# Reading a binder surface around one exposed leucine

The most distinctive feature of this site is a leucine. It sits on a short helix of the target, flanked by a proline and a glutamate, and its greasy side chain faces the binder. Beyond the helix, the chain runs into a loop of valines and an alanine, where backbone polar groups are within reach. A binder here has to satisfy both: an oily knob and a polar loop edge.

The target is a probable molybdenum cofactor guanylyltransferase from Ilumatobacter, or perhaps one domain of it. Enzymes of this family attach a guanine nucleotide to the molybdenum cofactor. The binder is a 65-residue minibinder made of three helices.

Nothing here was measured: the complexes are predicted structures, and a computational model judged from them how each change affected binding.

Target sequence: MEPVAGAILAGGASRRMGRTKALIDVDGVPMAQCVARALAAGGCKDIALVGGSPLELAALELPVVADGVPGEGPLGGIISALGHFTEVSHVLVAACDLPLLDAGTVRNLLHAAQANPGRAATAAQTDRVEPALVVWSRACLDELVALFDGGERAVHRVLDQIDTQTVQVASRAMTNVNRPPDVPGSSDAGQ

Starting binder sequence: SKYQKIMKFVLNYIFQNYGTKEEQMKEFEKQVKELREKYPDMTDEDAKKIYKQFEEEYEKWKKSQ

Co-folded model of the target and the binder:
């Protein structure tokens, strides 16, 4: 079984308030750490954060890959992740704000990608394709760069234009959290 | 010190992501400014140790290239 690297997009979120979404605690665990644990338990190797401030993210004790085109949206982060992980054929890229992501969901995406390794992308799907959780083949890196250089920024539009397969996942696994009160059981009195 | 421990992580990031000393120093100065803003009790002596740390780690990195 070929290893799949894990990348967590840590740039851009909640910057308006001077705080990074990746560090928001859910039941005492930073959201990015929740995602990292799910990626690892589901079978990803060599997990790294992409973008964000290395000083702010130091407490997570995960490697940080610079976003080569900061401020240009998640596609730039995806390209940076694929450029970094040259020793694998596939990289699972996840948003940092999925604290309910579970190992089973990750495993199902990895299994589908490995069953069809020639597909450019294997994306999670709920009632829609979920650009926040996608296994990318590094073989599509040049195509992604060409789309980005041509002005494309929207990941969902990229997924429509390349050879994408989908995997049904539970909507709960794709629940986004922007603040601790949005998560059941996150009513820590210390807030 | 705790600052040198934090900065070791940051320096690994810098050397992994920037290829010239000019680019590395520019990013390092940015990170030191952010560190001092985050930790207002950081002394000038702490800062001097971090600058020395950068030069030492740069030399190690350069030899490994």
């Amino acid at each position: 079984m070929e290893p799949v690297a894990g990348a967590i997009l840590a740039g851009g979120a909640s910057r308006r308030m001077g705080r990074t979404k990746a560090l928001i605690d859910v039941d005492g665990v930073p959201m990015a750490q929740c995602v990292a644990r799910a990626l690892a338990a589901g079978g990803c190797k060599d997990i790294a954060l992409v973008g964000g401030s290395p000083l702010e993210l130091a407490a997570l004790e995960l490697p940080v890959v610079a976003d080569g085109v900061p401020g240009e949206g998640p596609l730039g982060g995806i390209i940076s992740a694929l450029g970094h992980f040259t020793e694998v054929s596939h990289v699972l890229v996840a948003a940092c704000d999925l604290p309910l992501l579970d190992a089973g969901t990750v495993r199902n995406l990895l299994h589908a990608a490995q069953a069809n390794p020639g597909r450019a992308a294997t994306a999670a799907q709920t009632d829609r394709v979920e650009p926040a959780l996608v296994v990318w083949s590094r073989a599509c890196l040049d195509e992604l760069v060409a789309l980005f250089d041509g002005g494309e920024r929207a990941v969902h539009r990229v997924l429509d234009q390349i050879d994408t397969q989908t995997v049904q996942v539970a909507s709960r696994a794709m629940t986004n959290v922007n603040r601790p009160p949005d998560v059941p059981g996150s009513s820590d009195a210390g807030q | 010190s705790k600052y040198q421990k934090i900065m070791k992580f940051v320096l690994n990031y810098i050397f992994q992501n920037y290829g010239t000393k000019e680019e590395q120093m520019k990013e390092f100065e940015k990170q030191v400014k952010e560190l001092r803003e985050k930790y207002p009790d950081m002394t000038d002596e702490d800062a001097k140790k971090i600058y020395k740390q950068f030069e030492e780690e740069y030399e190690k990195w350069k030899k490994s290239q």

The leucine is the target's Leu55, between Pro54 and Glu56. In the starting complex, the binder's helix 1 did most of the work. Its Phe9 lay against target residues Ala58 and Glu61, and its Tyr13 against Pro54, Val64 and Ala66. Binder Asn17 hydrogen-bonded to the backbone of Val64 and Ala66, and Gln16 to His84. From helix 2, Gln31 met Pro54 and Leu35 met Leu55. Each design below was compared with the best one so far, called the reference, and replaced it only if it scored higher.

## The loop edge at Val64 and Ala66

The first design carried one substitution on helix 1, Asn17 to Asp. It was predicted to bind far more weakly, so the reference stayed as it was. Asn17 had been hydrogen-bonded to the target backbone at Val64 and Ala66 while resting on Ala66. With aspartate there, the model found no placement it could trust. The two side chains are nearly the same size, so the likely culprit is the exchange of a neutral amide for a negative charge.

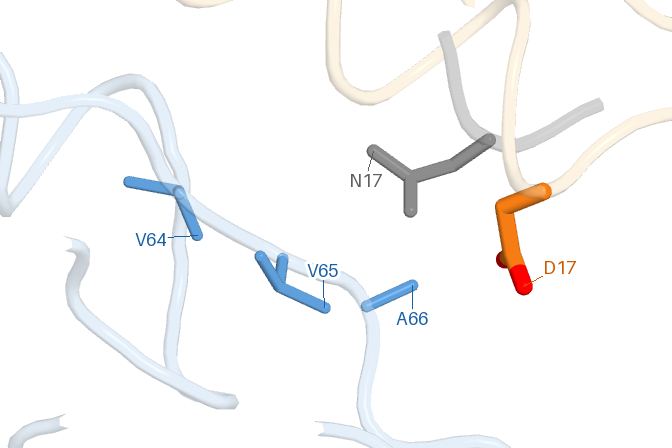
Close-up of Asn17 to Asp in the binder, old side chain in gray and new one in orange, with target residues Val64, Val65 and Ala66 in blue. These views use one predicted model apiece and draw its polar contacts as dashes; the discussion ignores those that don't recur across predictions.

## Around Leu55

The next substitution was Glu34 to Arg, on helix 2. The modelled interaction got weaker, and the reference was kept. Glu34 had only grazed the target's Ser53 and Leu55, and the arginine version gave no reliable pose. The substitution reversed the charge and lengthened the side chain, but so slight an original contact does not explain the loss.

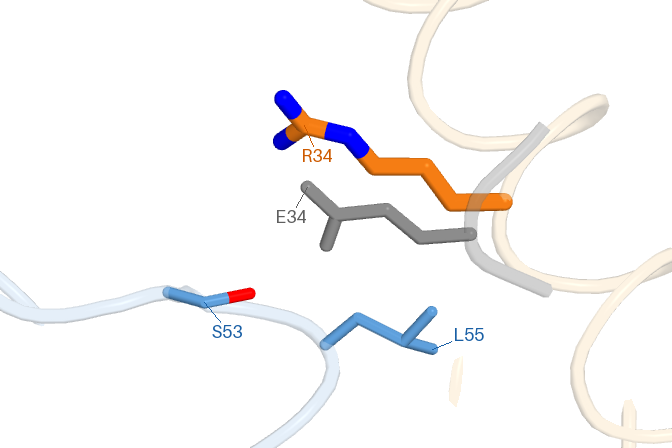
Close-up of Glu34 to Arg in the binder, with target residues Ser53 and Leu55.

Then two substitutions came together: Val10 to Ala on helix 1 and Glu34 to Asp on helix 2. This design scored far below the reference and was set aside. Val10 had made light contact with Pro54 and Leu55, Glu34 with Ser53 and Leu55, and neither replacement could be placed with confidence. Alanine offers less oily surface than valine, which may have hurt beside a leucine, but the pair was never separated.

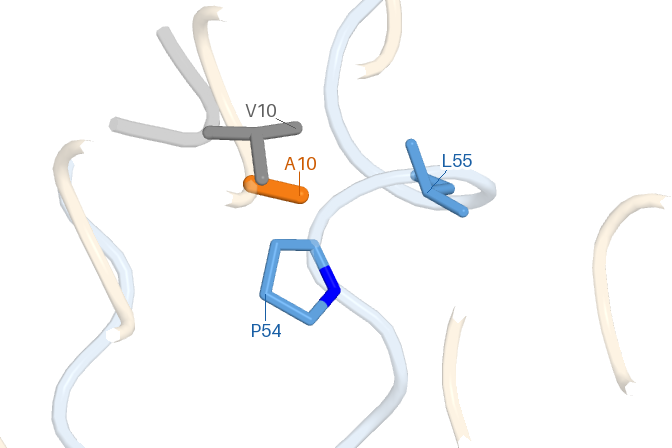
Close-up of Val10 to Ala in the binder, with target residues Pro54 and Leu55.

Ile6 to Asn followed, in the loop leading into helix 1. It was predicted to bind more tightly than the reference and took its place. Ile6 had merely brushed Leu55, whereas Asn6 rested against it. Nearby, Phe9 gained contact with Pro54 and Val10 settled onto Leu55, while Gln16 lost its packing on His84. Asparagine is the less oily residue, so the gain probably owes more to these neighboring contacts than to the new side chain's own affinity for leucine.

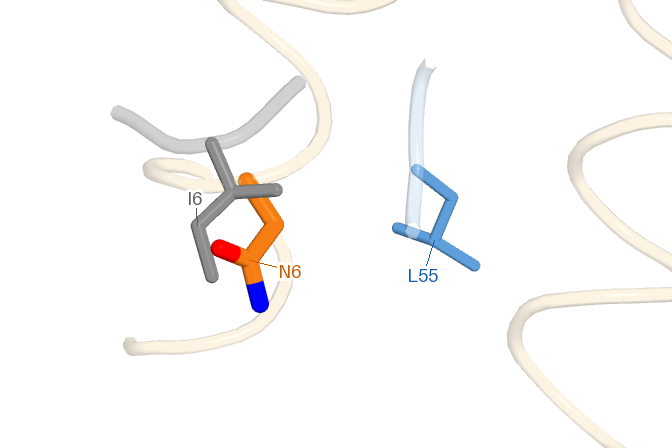
Close-up of Ile6 to Asn in the binder, with target residue Leu55.

## The aromatic side of helix 1

With Asn6 in place, the next design combined Phe9 to Ile on helix 1 with Gln31 to Glu on helix 2. Its predicted binding was far weaker, and both substitutions were dropped. In the reference, Phe9 spread across the target's Pro54, Ala58, Leu62 and Val64, and Gln31 lay on Pro54. The model lost confidence in the pose, so no replacement contacts can be read. Isoleucine is smaller than phenylalanine and glutamate adds a charge; either could have contributed, and the design does not say which.

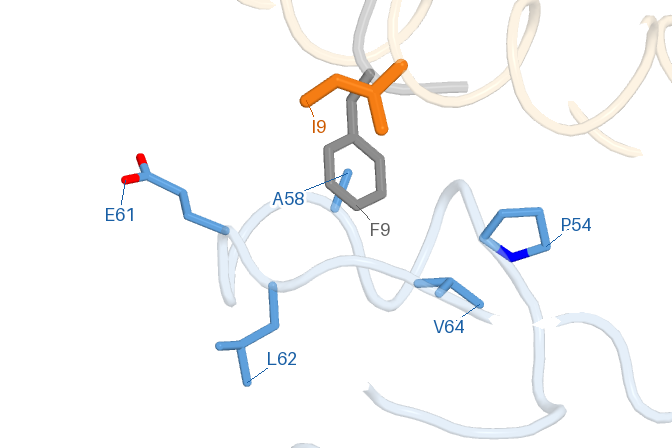
Close-up of Phe9 to Ile in the binder, with target residues Pro54, Ala58, Glu61, Leu62 and Val64.

Two surface positions changed next, Lys8 to Glu on helix 1 and Lys62 to Leu on helix 3. The pair scored above the reference and was carried forward. None of the four side chains, old or new, held a steady contact with the target. The contacts therefore do not explain the gain, and neither substitution can be credited on its own.

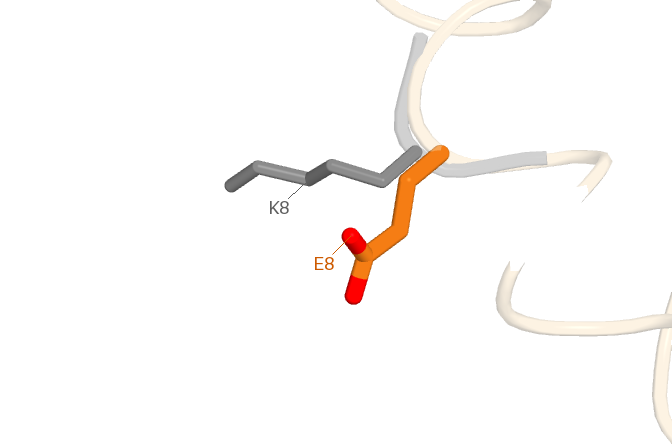
Close-up of Lys8 to Glu in the binder, where no target residue is close enough to be drawn.

A triple substitution came after that: Tyr13 to Leu and Gln16 to Gly on helix 1, with Leu35 to Met on helix 2. The modelled interaction became far weaker, and the reference held. Tyr13 had been lying against Pro54, Val64 and Ala66, and Leu35 against Leu55, while Gln16 only skimmed Pro63 and His84. No dependable pose emerged. Losing the broad tyrosine ring is a plausible cause, though three simultaneous changes leave it unproven.

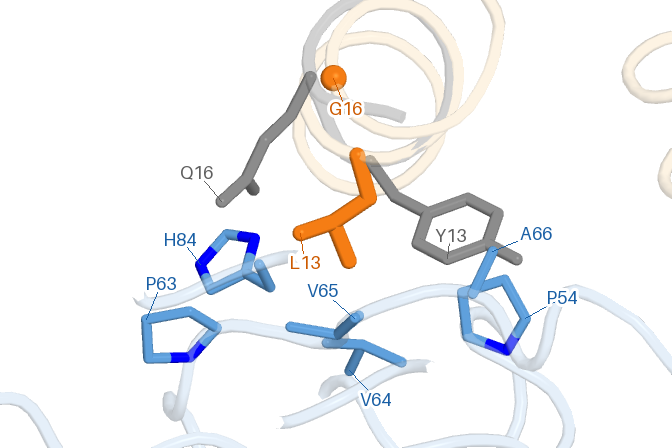
Close-up of Tyr13 to Leu and Gln16 to Gly in the binder, the variant laid onto the earlier design's pose, with target residues including Pro54, Val64, Ala66 and His84.

Phe9 came up again, this time alone, as Phe9 to Met. The design was predicted to bind more weakly than the reference, which stayed unchanged. Here the pose could be read. Met9 touched Ala58 and Glu61 but gave up Pro54, Leu62 and Val64, and Gln16 returned to His84. In this pose, the flexible methionine probably covered less of the oily surface than the flat aromatic ring had.

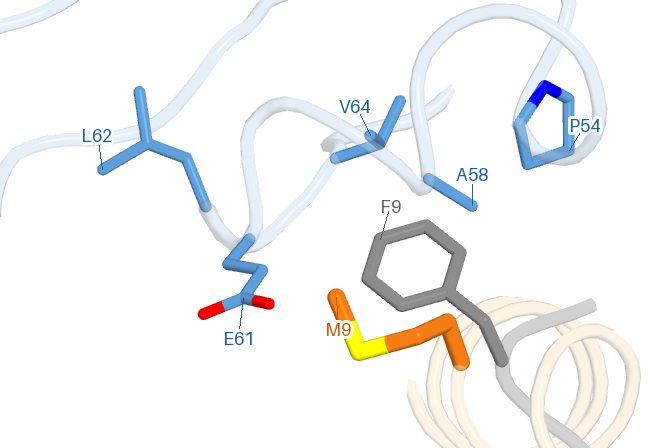
Close-up of Phe9 to Met in the binder, with target residues Pro54, Ala58, Glu61, Leu62 and Val64.

Another pair on helix 1 was Tyr13 to Met with Asn17 to Ile. Predicted binding fell far below the reference, and neither was kept. Tyr13 had covered Pro54, Val64 and Ala66; Asn17 had hydrogen-bonded to the backbone of Val64 and Ala66 and packed on Val65 and Ala66. Confidence in the pose disappeared. An isoleucine side chain cannot form hydrogen bonds, which may be part of the story, but Tyr13 changed as well.

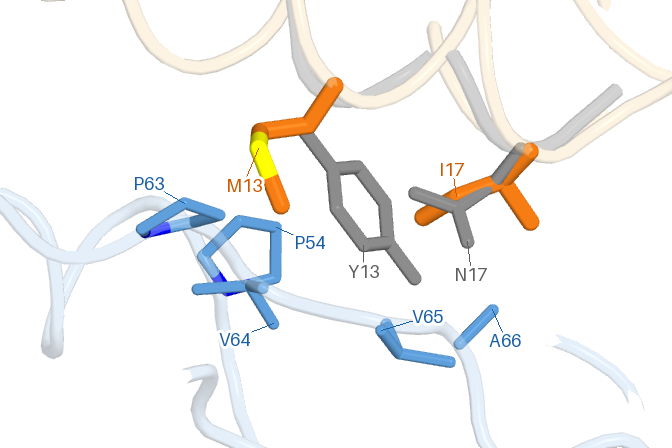
Close-up of Tyr13 to Met and Asn17 to Ile in the binder, the variant laid onto the earlier design's pose, with target residues Pro54, Pro63, Val64, Val65 and Ala66.

## Away from the contact surface, and the N-terminal loop

Phe28 to Leu, on helix 2, was the next substitution. It scored level with the reference, so the reference was retained. Neither side chain held a steady contact with the target, which fits the flat result.

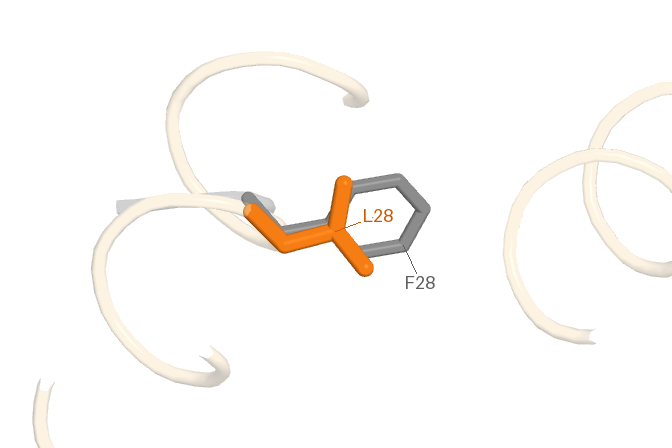
Close-up of Phe28 to Leu in the binder, where no target residue is close enough to be drawn.

Three substitutions then arrived at once: Lys5 to Arg in the N-terminal loop, Phe15 to Val on helix 1, and Pro40 to Ala in the loop after helix 2. Together they were predicted to bind more tightly, and all three became part of the reference. The binder shifted on the target. Lys5 had made no steady contact, but Arg5 hydrogen-bonded to the backbone of Leu55 and packed on Ala58 and Ala59. Met7 reached Leu55, while Phe9 traded Pro54, Ala58 and Val64 for Glu61 and Pro63. Positions 15 and 40 stayed clear of the target. Arginine's longer, more polar side chain plausibly helped, but the three were not tested apart.

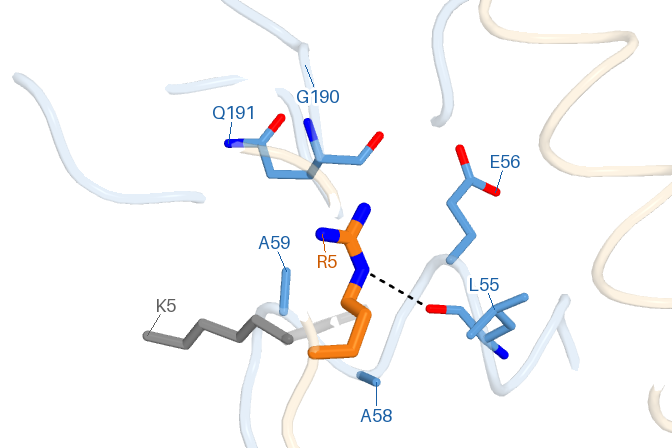
Close-up of Lys5 to Arg in the binder, the old binder laid onto the new pose, with target residues including Leu55, Glu56, Ala58 and Ala59.

Asn17 to Asp was then repeated in this shifted pose. Again the modelled interaction was far weaker, and asparagine remained. This time Asn17 had only lightly touched Ala66, so there was little contact to lose, yet no trustworthy pose came back. The added negative charge remains a reasonable suspect, though the contacts alone do not account for so large a drop.

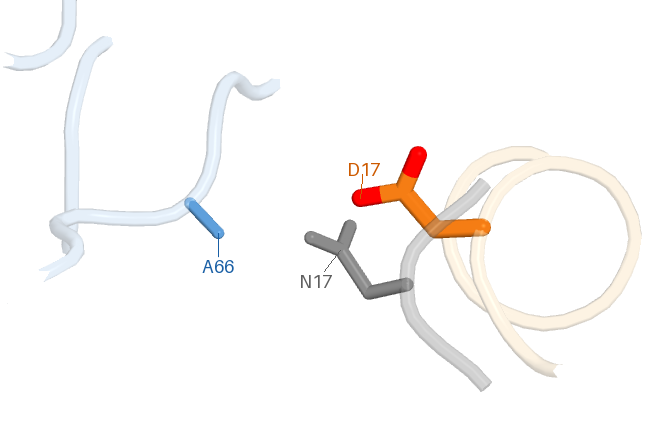
Close-up of Asn17 to Asp in the binder, the variant laid onto the earlier design's pose, with target residue Ala66.

## Helix 3 and the two ends of the target helix

Ile50 to Phe, on helix 3, came next. It was predicted to bind far more weakly, and Ile50 was kept. Ile50 had packed on Leu55; Phe50 made no steady contact, and the pose moved. Phe9 recovered Pro54, Ala58 and Val64, but Arg5 lost Leu55, Ala58 and Ala59. The larger ring probably did not fit where isoleucine had.

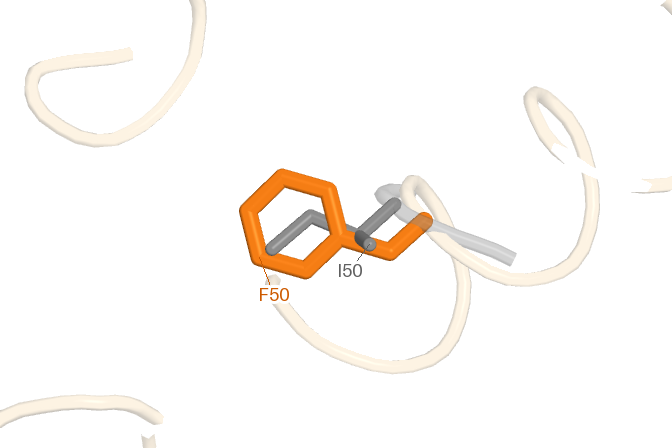
Close-up of Ile50 to Phe in the binder, the old binder laid onto the new pose, where no target residue is close enough to be drawn.

The following design paired Phe9 to Ile on helix 1 with Glu57 to Leu on helix 3. It scored above the reference, and both substitutions were carried forward. Phe9 had been against Glu61, Leu62 and Pro63; Ile9 kept the first two and exchanged Pro63 for Ala58. Asn6 gained a hydrogen bond to Glu61. Position 57 touched nothing on the target before or after. In this shifted pose, the smaller isoleucine may simply have fitted well enough, but the gain belongs to the pair.

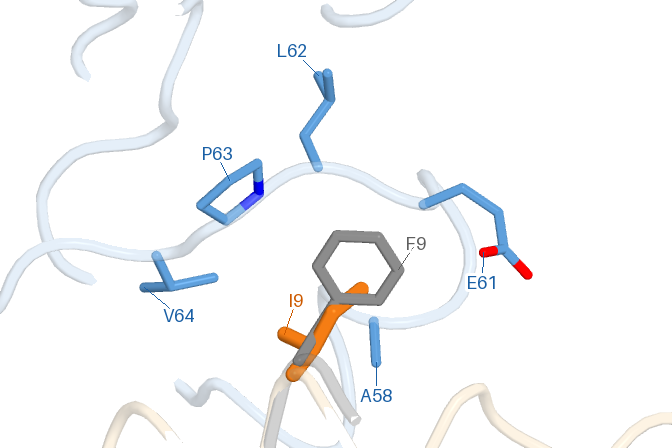
Close-up of Phe9 to Ile in the binder, with target residues Ala58, Glu61, Leu62, Pro63 and Val64.

Finally, two loop substitutions were combined, Arg5 to Lys and Asn6 to Ile. Predicted binding dropped far below the reference, which kept Arg5 and Asn6. Arg5 had held the backbone of Leu55 and packed on Leu55, Ala58 and Ala59; Lys5 held nothing steadily. Asn6 had hydrogen-bonded to Glu61, and Ile6 just grazed Leu55. The pose shifted, and although Asn17 regained its hydrogen bonds to Val64 and Ala66, Met7 lost Leu55, Ile9 lost Glu61, and Gln31 lost its hydrogen bond to the Leu55 backbone. Isoleucine's inability to hydrogen-bond to Glu61 likely played a part, with the share of each substitution unresolved.

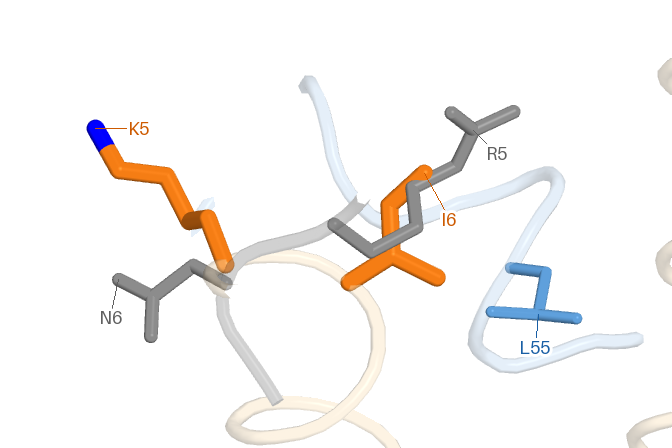
Close-up of Arg5 to Lys and Asn6 to Ile in the binder, the old binder laid onto the new pose, with target residue Leu55.

The best design overall was therefore the one that paired Ile9 with Leu57. It is predicted to bind far more tightly than the starting binder, and its modelled interface is confident.

Best binder sequence: SKYQRNMEIVLNYIVQNYGTKEEQMKEFEKQVKELREKYADMTDEDAKKIYKQFEELYEKWLKSQ

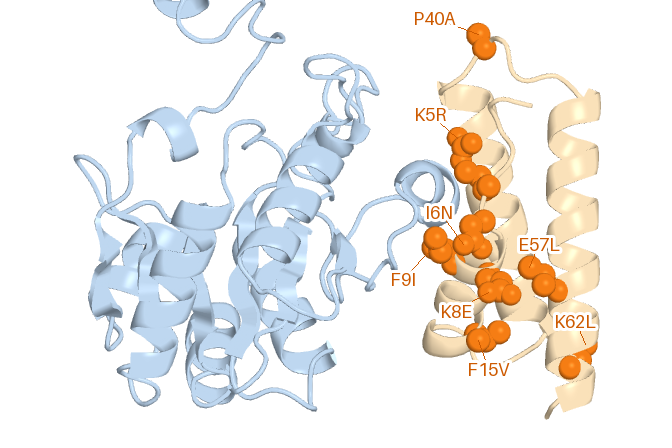
The whole final complex, target in pale blue and binder in pale orange, with the side chains that differ from the start shown as orange spheres.

## What this target wants from a binder

The predictions favor an oily cradle around the target's Leu55. In the best design, Met7, Val10, Val32, Leu35 and Ile50 all packed there. Ile50 has the clearest support, because changing it alone to phenylalanine was costly. Val10 and Leu35 changed only in company, so their importance is less certain.

Around that cradle, polar side chains suited the edges. Arg5 reached the Leu55 backbone and Asn6 reached Glu61; reverting both together was predicted to be very damaging. Lys38, forming a salt bridge with Glu56, and Tyr39, hydrogen-bonding to it, look well matched to that acidic residue, though neither was varied.

At the Val64 and Ala66 loop, a neutral asparagine at position 17 is favored, and aspartate is best avoided: it failed alone in two different poses. Tyr13 appears worth keeping for its broad contact with Pro54, Val64 and Ala66, with the caution that it was only ever changed alongside other residues.

Position 9 needs an oily side chain whose best shape depends on the pose. Phenylalanine outscored methionine in the earlier pose, while isoleucine belonged to a successful pair in the later one. Arginine at position 34 is also disfavored, for reasons the contacts leave open. Finally, positions that never touched the target took part in designs that gained, so a contact map alone does not capture everything the predictions reward.